# Nanobody substitutions against a Streptomyces carrier domain-containing protein

The target was a carrier domain-containing protein from Streptomyces.

Target sequence: MTSSTTTSTQTIEAEIRSCLTERFGVDSSSLESGVTFEGLELDSLALVELSDVLQESIGVTIADDDLNAEQTIGEAAALLLAKVHETEPTEQRS

Starting nanobody, numbered sequentially along the chain: QVQLVESGGGLVQAGGSLRLSCAASGSIADFNIPGWYRQAPGKQRELVAAILASGGLVYADSVKGRFTISRDNAKNTVYLQMNSLKPGDTAVYYCNLRKLVGGGAENYWGQGTQVTVSS

Structure prediction before any mutation:
């Protein structure tokens, strides 16, 4: 199965899509994982607001410039999943 | 601040079940992303399951449908129910709590509990 290295990205994508539809009024038909925030016409203020909402709903720290207009929903989900994973150095052996 | 102690690991046959517990020395309600991670020999530590602040559950694809994470705030305990175990689930399992502090996060880990699944 091809999903072991991309685990849980789809769960985070669903969080982003729910936020966009429920909080920002984005039409759900526009929310494929390949669409960019620029393609959804979100400006920089909307991205800051999206970051604040997602920080609260996911429970990780999201800096204002972590999300940007050029990202797809899938790319943003991968970034946020990485923040869920940031609990440990992946190469620590000592 | 908080101390975490995992228990419930052991040796089990493939197809069997185990329930891991992570007992915290204090209230877990103030922490973010209660979660279970595992590390097999020669591999990187990987996320197994976590509870988002929304209540949403995140699972590694390799365990989805077989493992269930839960919490009991009254007992200050995080659980991982592991069903349909496979030899590939063999690893040391760690629980983690995260506390957001100014500009970052503090991570609290248990000592780990060994799970060994025989074929």
């Amino acid at each position: 199965m091809t999903s072991s290295t991309t685990t849980s990205t789809q769960t985070i994508e669903a969080e982003i899509r729910s936020c966009l539809t429920e909080r920002f009024g984005v039409d759900s038909s526009s929310l494929e994982s390949g669409v960019t925030f620029e393609g959804l016409e979100l400006d920089s203020l909307a991205l800051v607001e999206l970051s604040d909402v997602l920080q609260e709903s996911i429970g990780v720290t999201i800096a204002d410039d972590d999300l940007n207009a050029e990202q797809t929903i899938g790319e943003a989900a991968a970034l946020l999943l990485a923040k869920v994973h940031e609990t440990e150095p992946t190469e620590q052996r000592s | 601040q908080v101390q975490l102690v995992e228990s419930g690991g052991g040796l089990v046959q493939a197809g069997g079940s185990l329930r891991l517990s992570c007992a915290a020395s204090g209230s877990i309600a103030d922490f973010n992303i209660p979660g279970w991670y595992r590390q097999a020999p020669g591999k990187q530590r990987e996320l197994v399951a976590a509870i988002l602040a929304s209540g949403g559950l995140v699972y590694a694809d390799s365990v989805k449908g077989r493992f269930t994470i839960s919490r009991d705030n009254a007992k200050n305990t995080v659980y991982l129910q592991m069903n349909s175990l496979k030899p590939g689930d063999t690893a040391v399992y760690y629980c983690n709590l995260r506390k957001l502090v100014g500009g970052g996060a503090e991570n609290y880990w248990g000592q780990g509990t060994q799970v060994t699944v025989s074929s």

Every structure here was computed, and every statement about binding rests on a prediction of the interface, not on a measurement.

## 1. Histidine in place of Tyr59

We begin in the nanobody's CDR2, where histidine in place of Tyr59 was predicted to be harmless. Both residues hydrogen-bonded to target Ser8 through their backbone, which may explain why the ring could be exchanged. Elsewhere, binder Gly104 gained a backbone hydrogen bond to target Thr61. The starting design remained the running best.

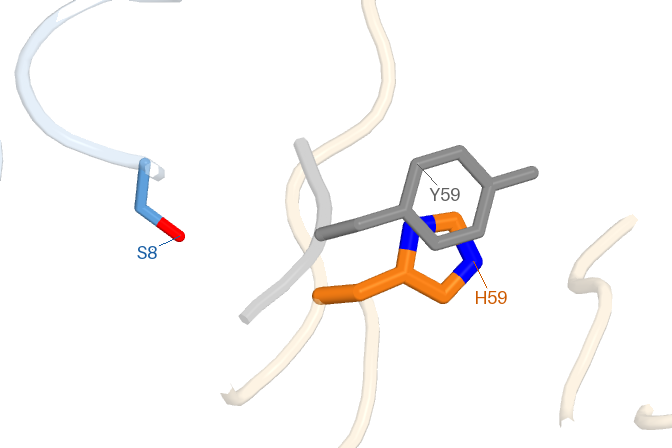
Histidine in place of Tyr59 near target Ser8, with the old side chain gray, the new one orange and target residues blue. Only one of the repeated predictions is pictured each time, with dashes for its possible hydrogen bonds; the discussion ignores those that don't recur across predictions.

## 2. Threonine in place of Ser54

Threonine in place of Ser54, also in CDR2, was predicted to impair binding. The serine had hydrogen-bonded to target Glu15 and to the backbone of target Ser57, but the variant could not be placed reliably. Threonine keeps the hydroxyl, so its extra methyl may have crowded the site or strained the loop.

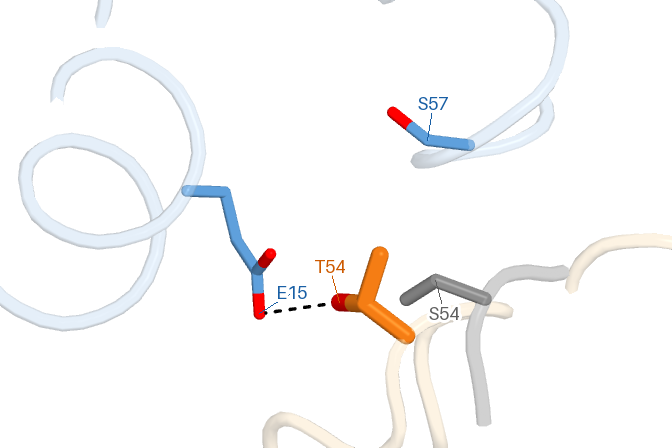
Threonine in place of Ser54, with target Glu15 and Ser57.

## 3. Lysine in place of Arg98

In CDR3, lysine in place of Arg98 left predicted binding about the same and was not kept. Arginine had hydrogen-bonded to the backbone of target Lys83 and Val84, near a helix end; lysine reached the backbone of Val84 and Glu86. Both are long and positively charged, which plausibly suits the carbonyl oxygens exposed where a helix finishes.

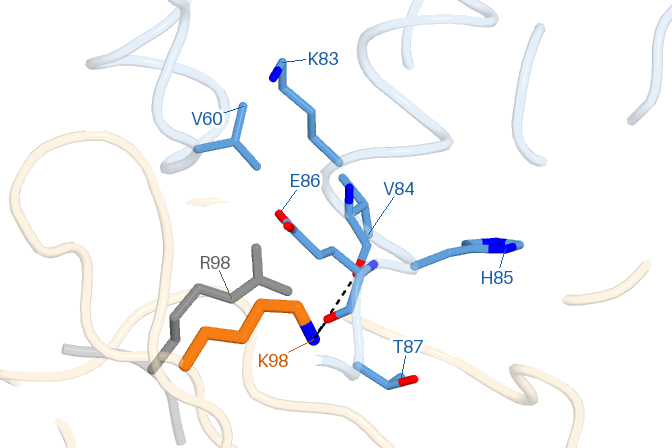
Lysine in place of Arg98, with target Lys83, Val84 and Glu86.

## 4. Glutamine in place of Leu100

Glutamine in place of Leu100 in CDR3 was predicted to be harmless. Leucine had rested against target Gly59, whereas glutamine hydrogen-bonded to Thr61 and the backbone of Gly59 and Val60. New hydrogen bonds have to replace bonds to water, which may be why these brought no net benefit. Leucine stayed.

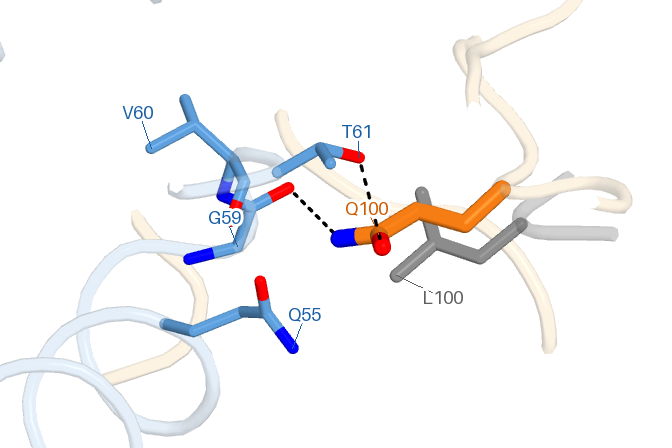
Glutamine in place of Leu100, with target Gly59, Val60 and Thr61.

## 5. Lysine in place of Asn32

Lysine in place of Asn32, in CDR1, made no appreciable difference to predicted binding. Asparagine had only grazed target Gly59, and the longer lysine lay against it more fully. This contact apparently mattered little, and the running best was unchanged.

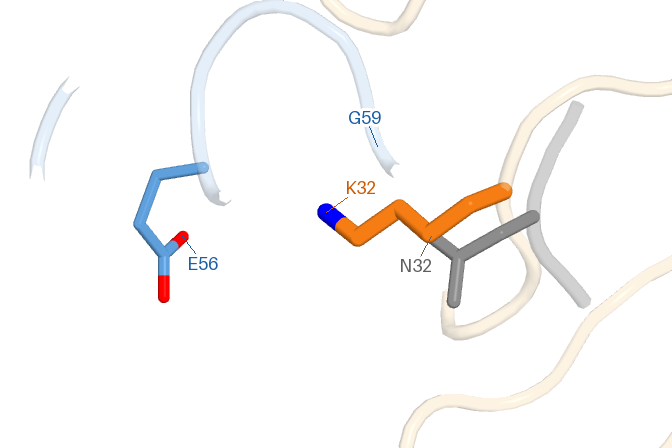
Lysine in place of Asn32, with target Glu56 and Gly59.

## 6. Threonine in place of Arg98

Returning to CDR3, threonine in place of Arg98 was predicted to be harmful. No dependable arrangement of the complex emerged. Short and uncharged, threonine probably could not reach the target backbone around Val84, as both arginine and lysine had.

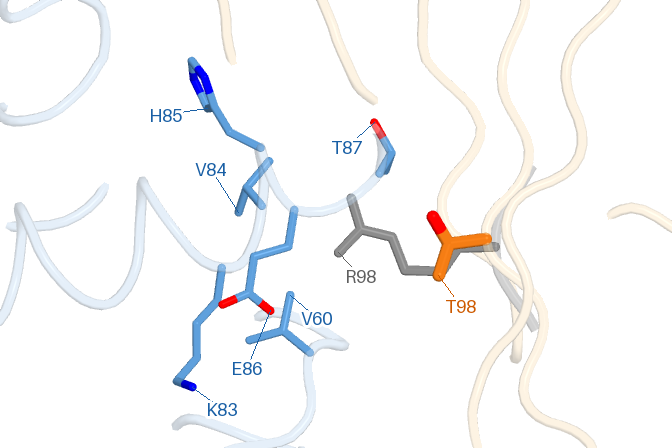
Threonine in place of Arg98, laid onto the earlier design's pose, with target Lys83, Val84 and Glu86.

## 7. Phenylalanine in place of Leu52

With phenylalanine in place of Leu52 in CDR2, binding was predicted to be impaired. Leucine had nestled against target Ile12, Glu15 and Ile58, all in helices, while the variant's position on the target was uncertain. Both side chains are hydrophobic, so the larger, rigid ring was the likely difficulty.

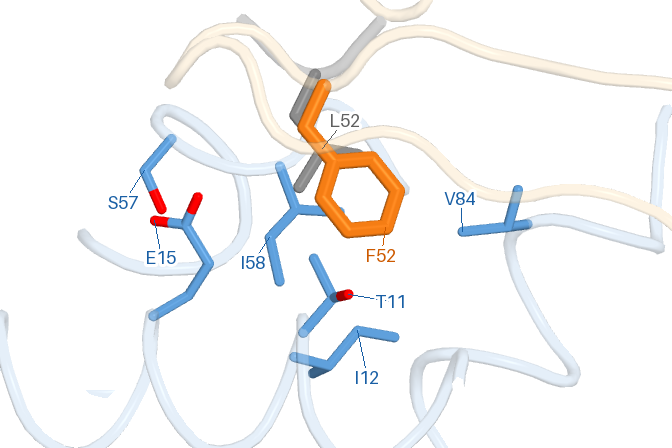
Phenylalanine in place of Leu52, with target Ile12, Glu15 and Ile58.

## 8. Isoleucine in place of Val58

Isoleucine in place of Val58 in CDR2 was predicted to improve binding. Valine had leaned on target Thr11; isoleucine also reached Ser8, Ile12 and Leu81. One extra carbon seems to have filled a partly hydrophobic space between helices. Although binder Tyr37 lost its hydrogen bond to the backbone of target Val84, this variant became the running best.

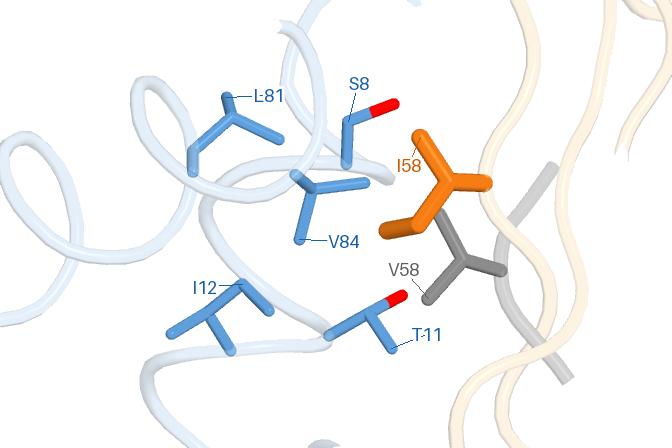
Isoleucine in place of Val58, with target Ser8, Thr11, Ile12 and Leu81.

## 9. Glycine in place of Arg98

Glycine in place of Arg98 was predicted to be very harmful. In the running best, this arginine lay against target Val84 and hydrogen-bonded to the backbone of Lys83, Val84 and Glu86. Glycine has no side chain to do either job and may also have loosened CDR3. The modelled complex was unreliable.

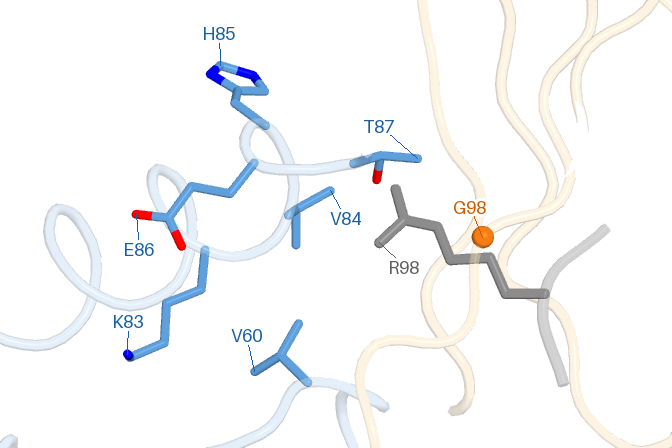
Glycine in place of Arg98, with target Lys83, Val84 and Glu86.

## 10. Isoleucine in place of Leu52

Isoleucine in place of Leu52 was predicted to be helpful, and it was carried forward in the new running best. Both isomers packed against target Ile12 and Ile58, and binder Asn107 lost a hydrogen bond to the backbone of target Thr87, so the contacts did not explain the gain. Perhaps the different branching gave a better fit without the bulk of phenylalanine.

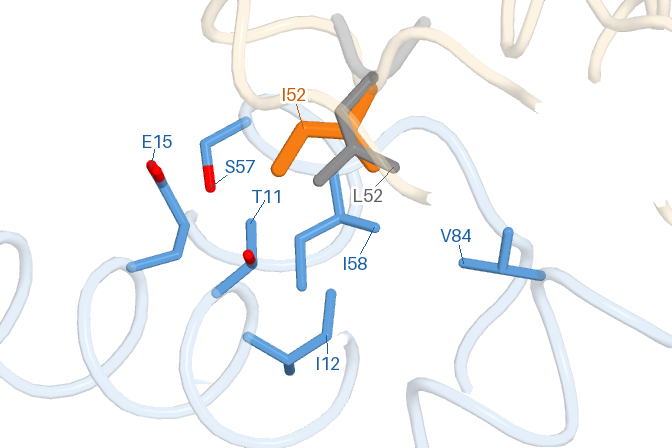
Isoleucine in place of Leu52, with target Ile12 and Ile58.

## 11. Tyrosine in place of Ile33

In CDR1, tyrosine in place of Ile33 was predicted to impair binding. Isoleucine had sat against target Gly59, Val60 and Val84. Tyrosine kept Gly59 but traded the valines for target Glu56 and Ile58, hydrogen-bonding to the Glu56 backbone.

CDR3 gained contacts, but binder Ile52 lost target Ile12, and binder Ala53 lost its backbone hydrogen bond to target Ile58. The larger ring seems to have shifted the nanobody at the expense of CDR2.

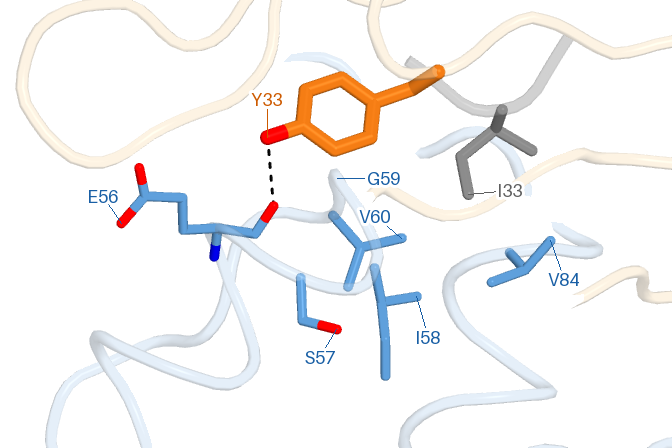
Tyrosine in place of Ile33, with target Glu56, Ile58, Gly59, Val60 and Val84.

## 12. Methionine in place of Gly56

Methionine in place of Gly56, in CDR2, was predicted to be harmful. It packed against target Thr11, which glycine had scarcely reached. However, binder Ile33, Ile52 and Ile58 lost their contacts with target Val60, Ile12 and Ser8, respectively. The added side chain may have nudged the loop out of its close fit.

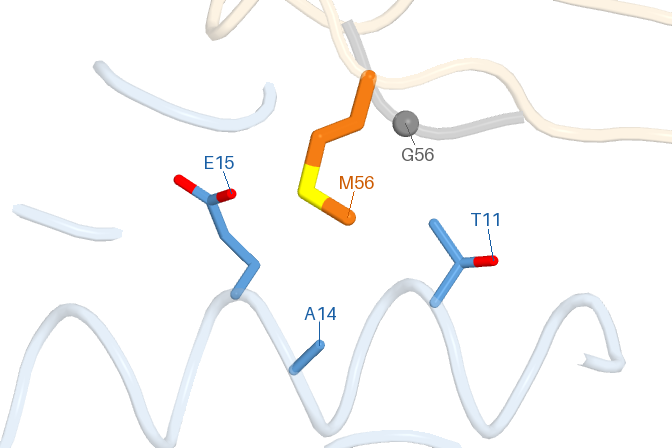
Methionine in place of Gly56, with target Thr11, Ala14 and Glu15.

## 13. Tryptophan in place of Ile58

Tryptophan in place of the binder's Ile58 was predicted to impair binding severely. Isoleucine had fitted among target Ser8, Thr11, Ile12 and Leu81, but the variant found no convincing placement. A space that accepted the small step up from valine probably could not hold a double ring.

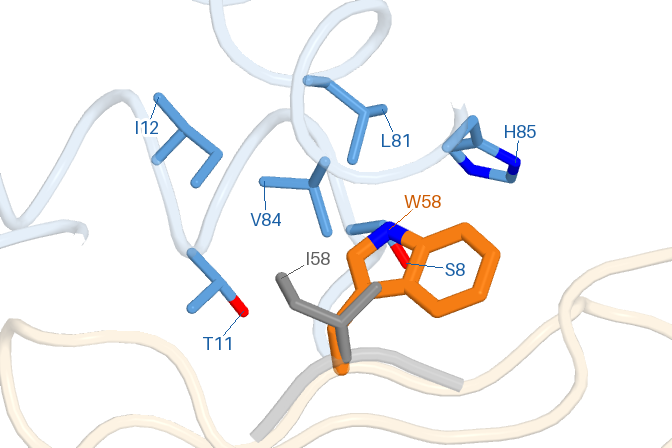
Tryptophan in place of binder Ile58, laid onto the earlier design's pose, with target Ser8, Thr11, Ile12 and Leu81.

## 14. Serine in place of Asn32

Serine in place of Asn32 was predicted to be harmless. It kept the contact with target Gly59 and added a hydrogen bond to that residue's backbone, while binder Ile33 lost touch with target Val60. Together with the lysine variant, this suggested a position tolerant of different polar side chains. Asparagine was retained.

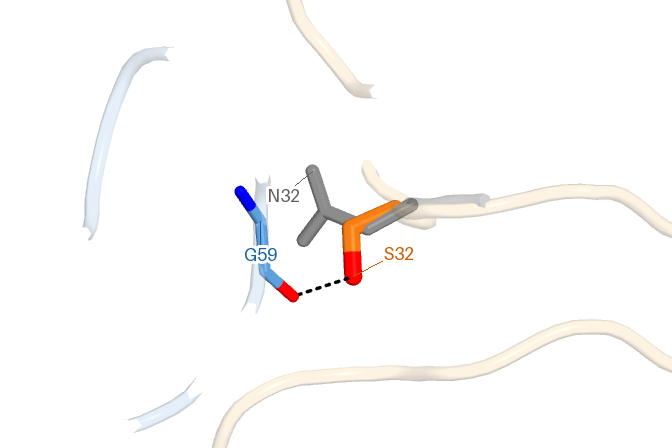
Serine in place of Asn32, with target Gly59.

## 15. Histidine in place of Arg98

For histidine in place of Arg98, the prediction was a large impairment of binding, with no trustworthy structure of the complex. Histidine can donate hydrogen bonds, but it is shorter than arginine or lysine and mostly uncharged at neutral pH. It presumably could not replace arginine's bonds to the backbone of target Lys83, Val84 and Glu86.

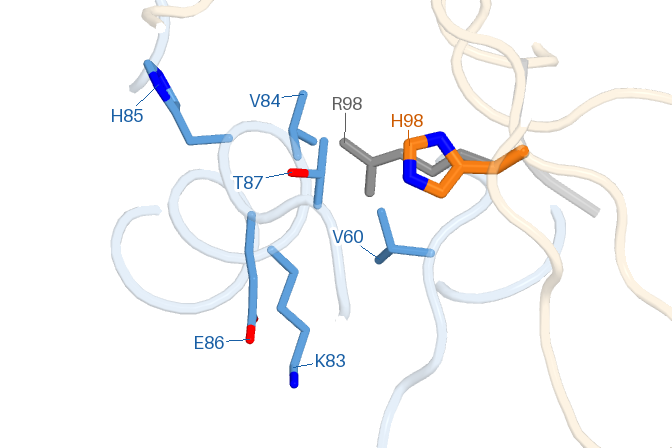
Histidine in place of Arg98, laid onto the earlier design's pose, with target Lys83, Val84 and Glu86.

## 16. Tyrosine in place of Asn107

Tyrosine in place of Asn107, in CDR3, was predicted to improve binding greatly. Asparagine had packed against target Thr87; tyrosine extended that contact along the loop to Glu88 and Pro89. Aromatic rings often pack well against proline, and this loop probably left room for a broad side chain. The variant became the running best.

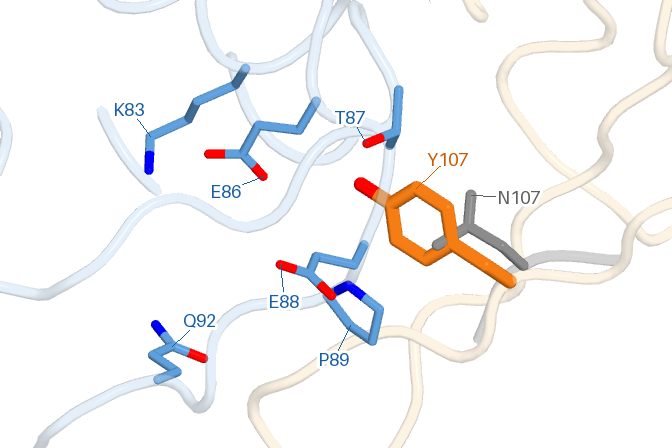
Tyrosine in place of Asn107, with target Thr87, Glu88 and Pro89.

## 17. Valine in place of Ile58

Valine in place of the binder's Ile58, a return to the starting residue, was predicted to be harmful. Valine kept target Leu81 and Val84 but lost Ser8, Thr11 and Ile12. New hydrogen bonds from binder Tyr37 and Leu57 evidently did not compensate. The smaller side chain seemed unable to span the space between the helices, so isoleucine stayed.

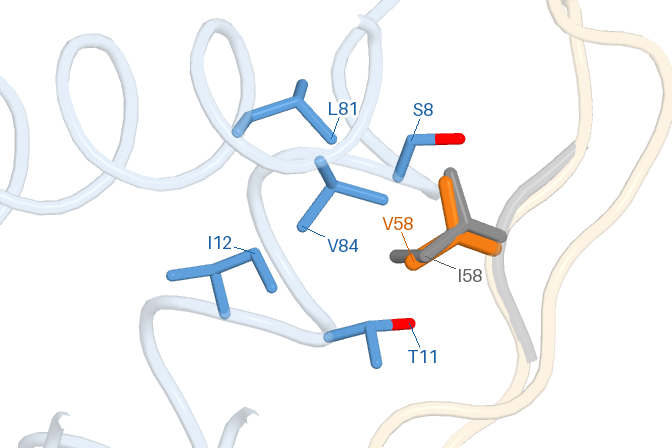
Valine in place of binder Ile58, with target Ser8, Thr11, Ile12, Leu81 and Val84.

## What the target wanted from a binder

The best design overall carried isoleucine in place of Leu52, isoleucine in place of Val58 and tyrosine in place of Asn107. It had a confidently modelled interface and was predicted to bind far better than the starting nanobody.

Final sequence: QVQLVESGGGLVQAGGSLRLSCAASGSIADFNIPGWYRQAPGKQRELVAAIIASGGLIYADSVKGRFTISRDNAKNTVYLQMNSLKPGDTAVYYCNLRKLVGGGAEYYWGQGTQVTVSS

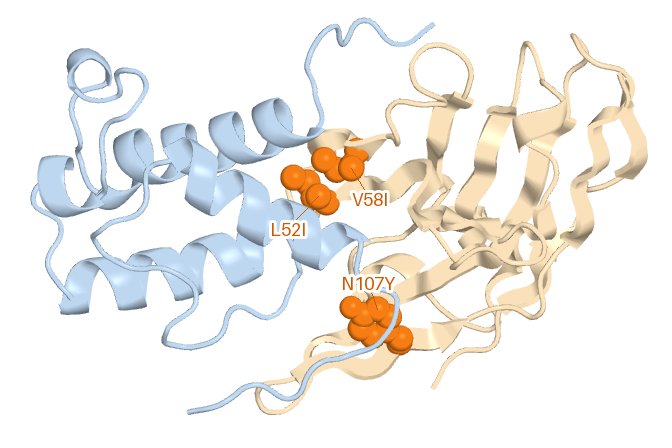
The whole final complex, with the target pale blue, the binder pale orange and the side chains that differ from the start as orange spheres.

So what did the predictions favor? Against the target's helices, they favored medium-sized, branched hydrophobic side chains: binder Ile52 on target Ile12 and Ile58, and binder Ile58 reaching from target Ser8, Thr11 and Ile12 across to Leu81 and Val84. Nearby, binder Ile33 covered target Gly59, Val60 and Val84. The aromatic replacements tried at all three positions were unfavorable, and valine appeared too small at binder position 58.

The predictions also favored a long, positively charged side chain at binder position 98, arginine or lysine, to meet the target backbone around Val84. They preferred serine to threonine at binder position 54, beside target Glu15 and Ser57, and glycine to methionine at binder position 56. The substitutions tried at binder positions 32, 59 and 100 mattered little.

Added bulk paid off most at binder position 107, where tyrosine lay along target Thr87, Glu88 and Pro89. The predictions thus favored a ring against that loop, while warning against shortening binder residue 98 or crowding the side chains that faced the helices.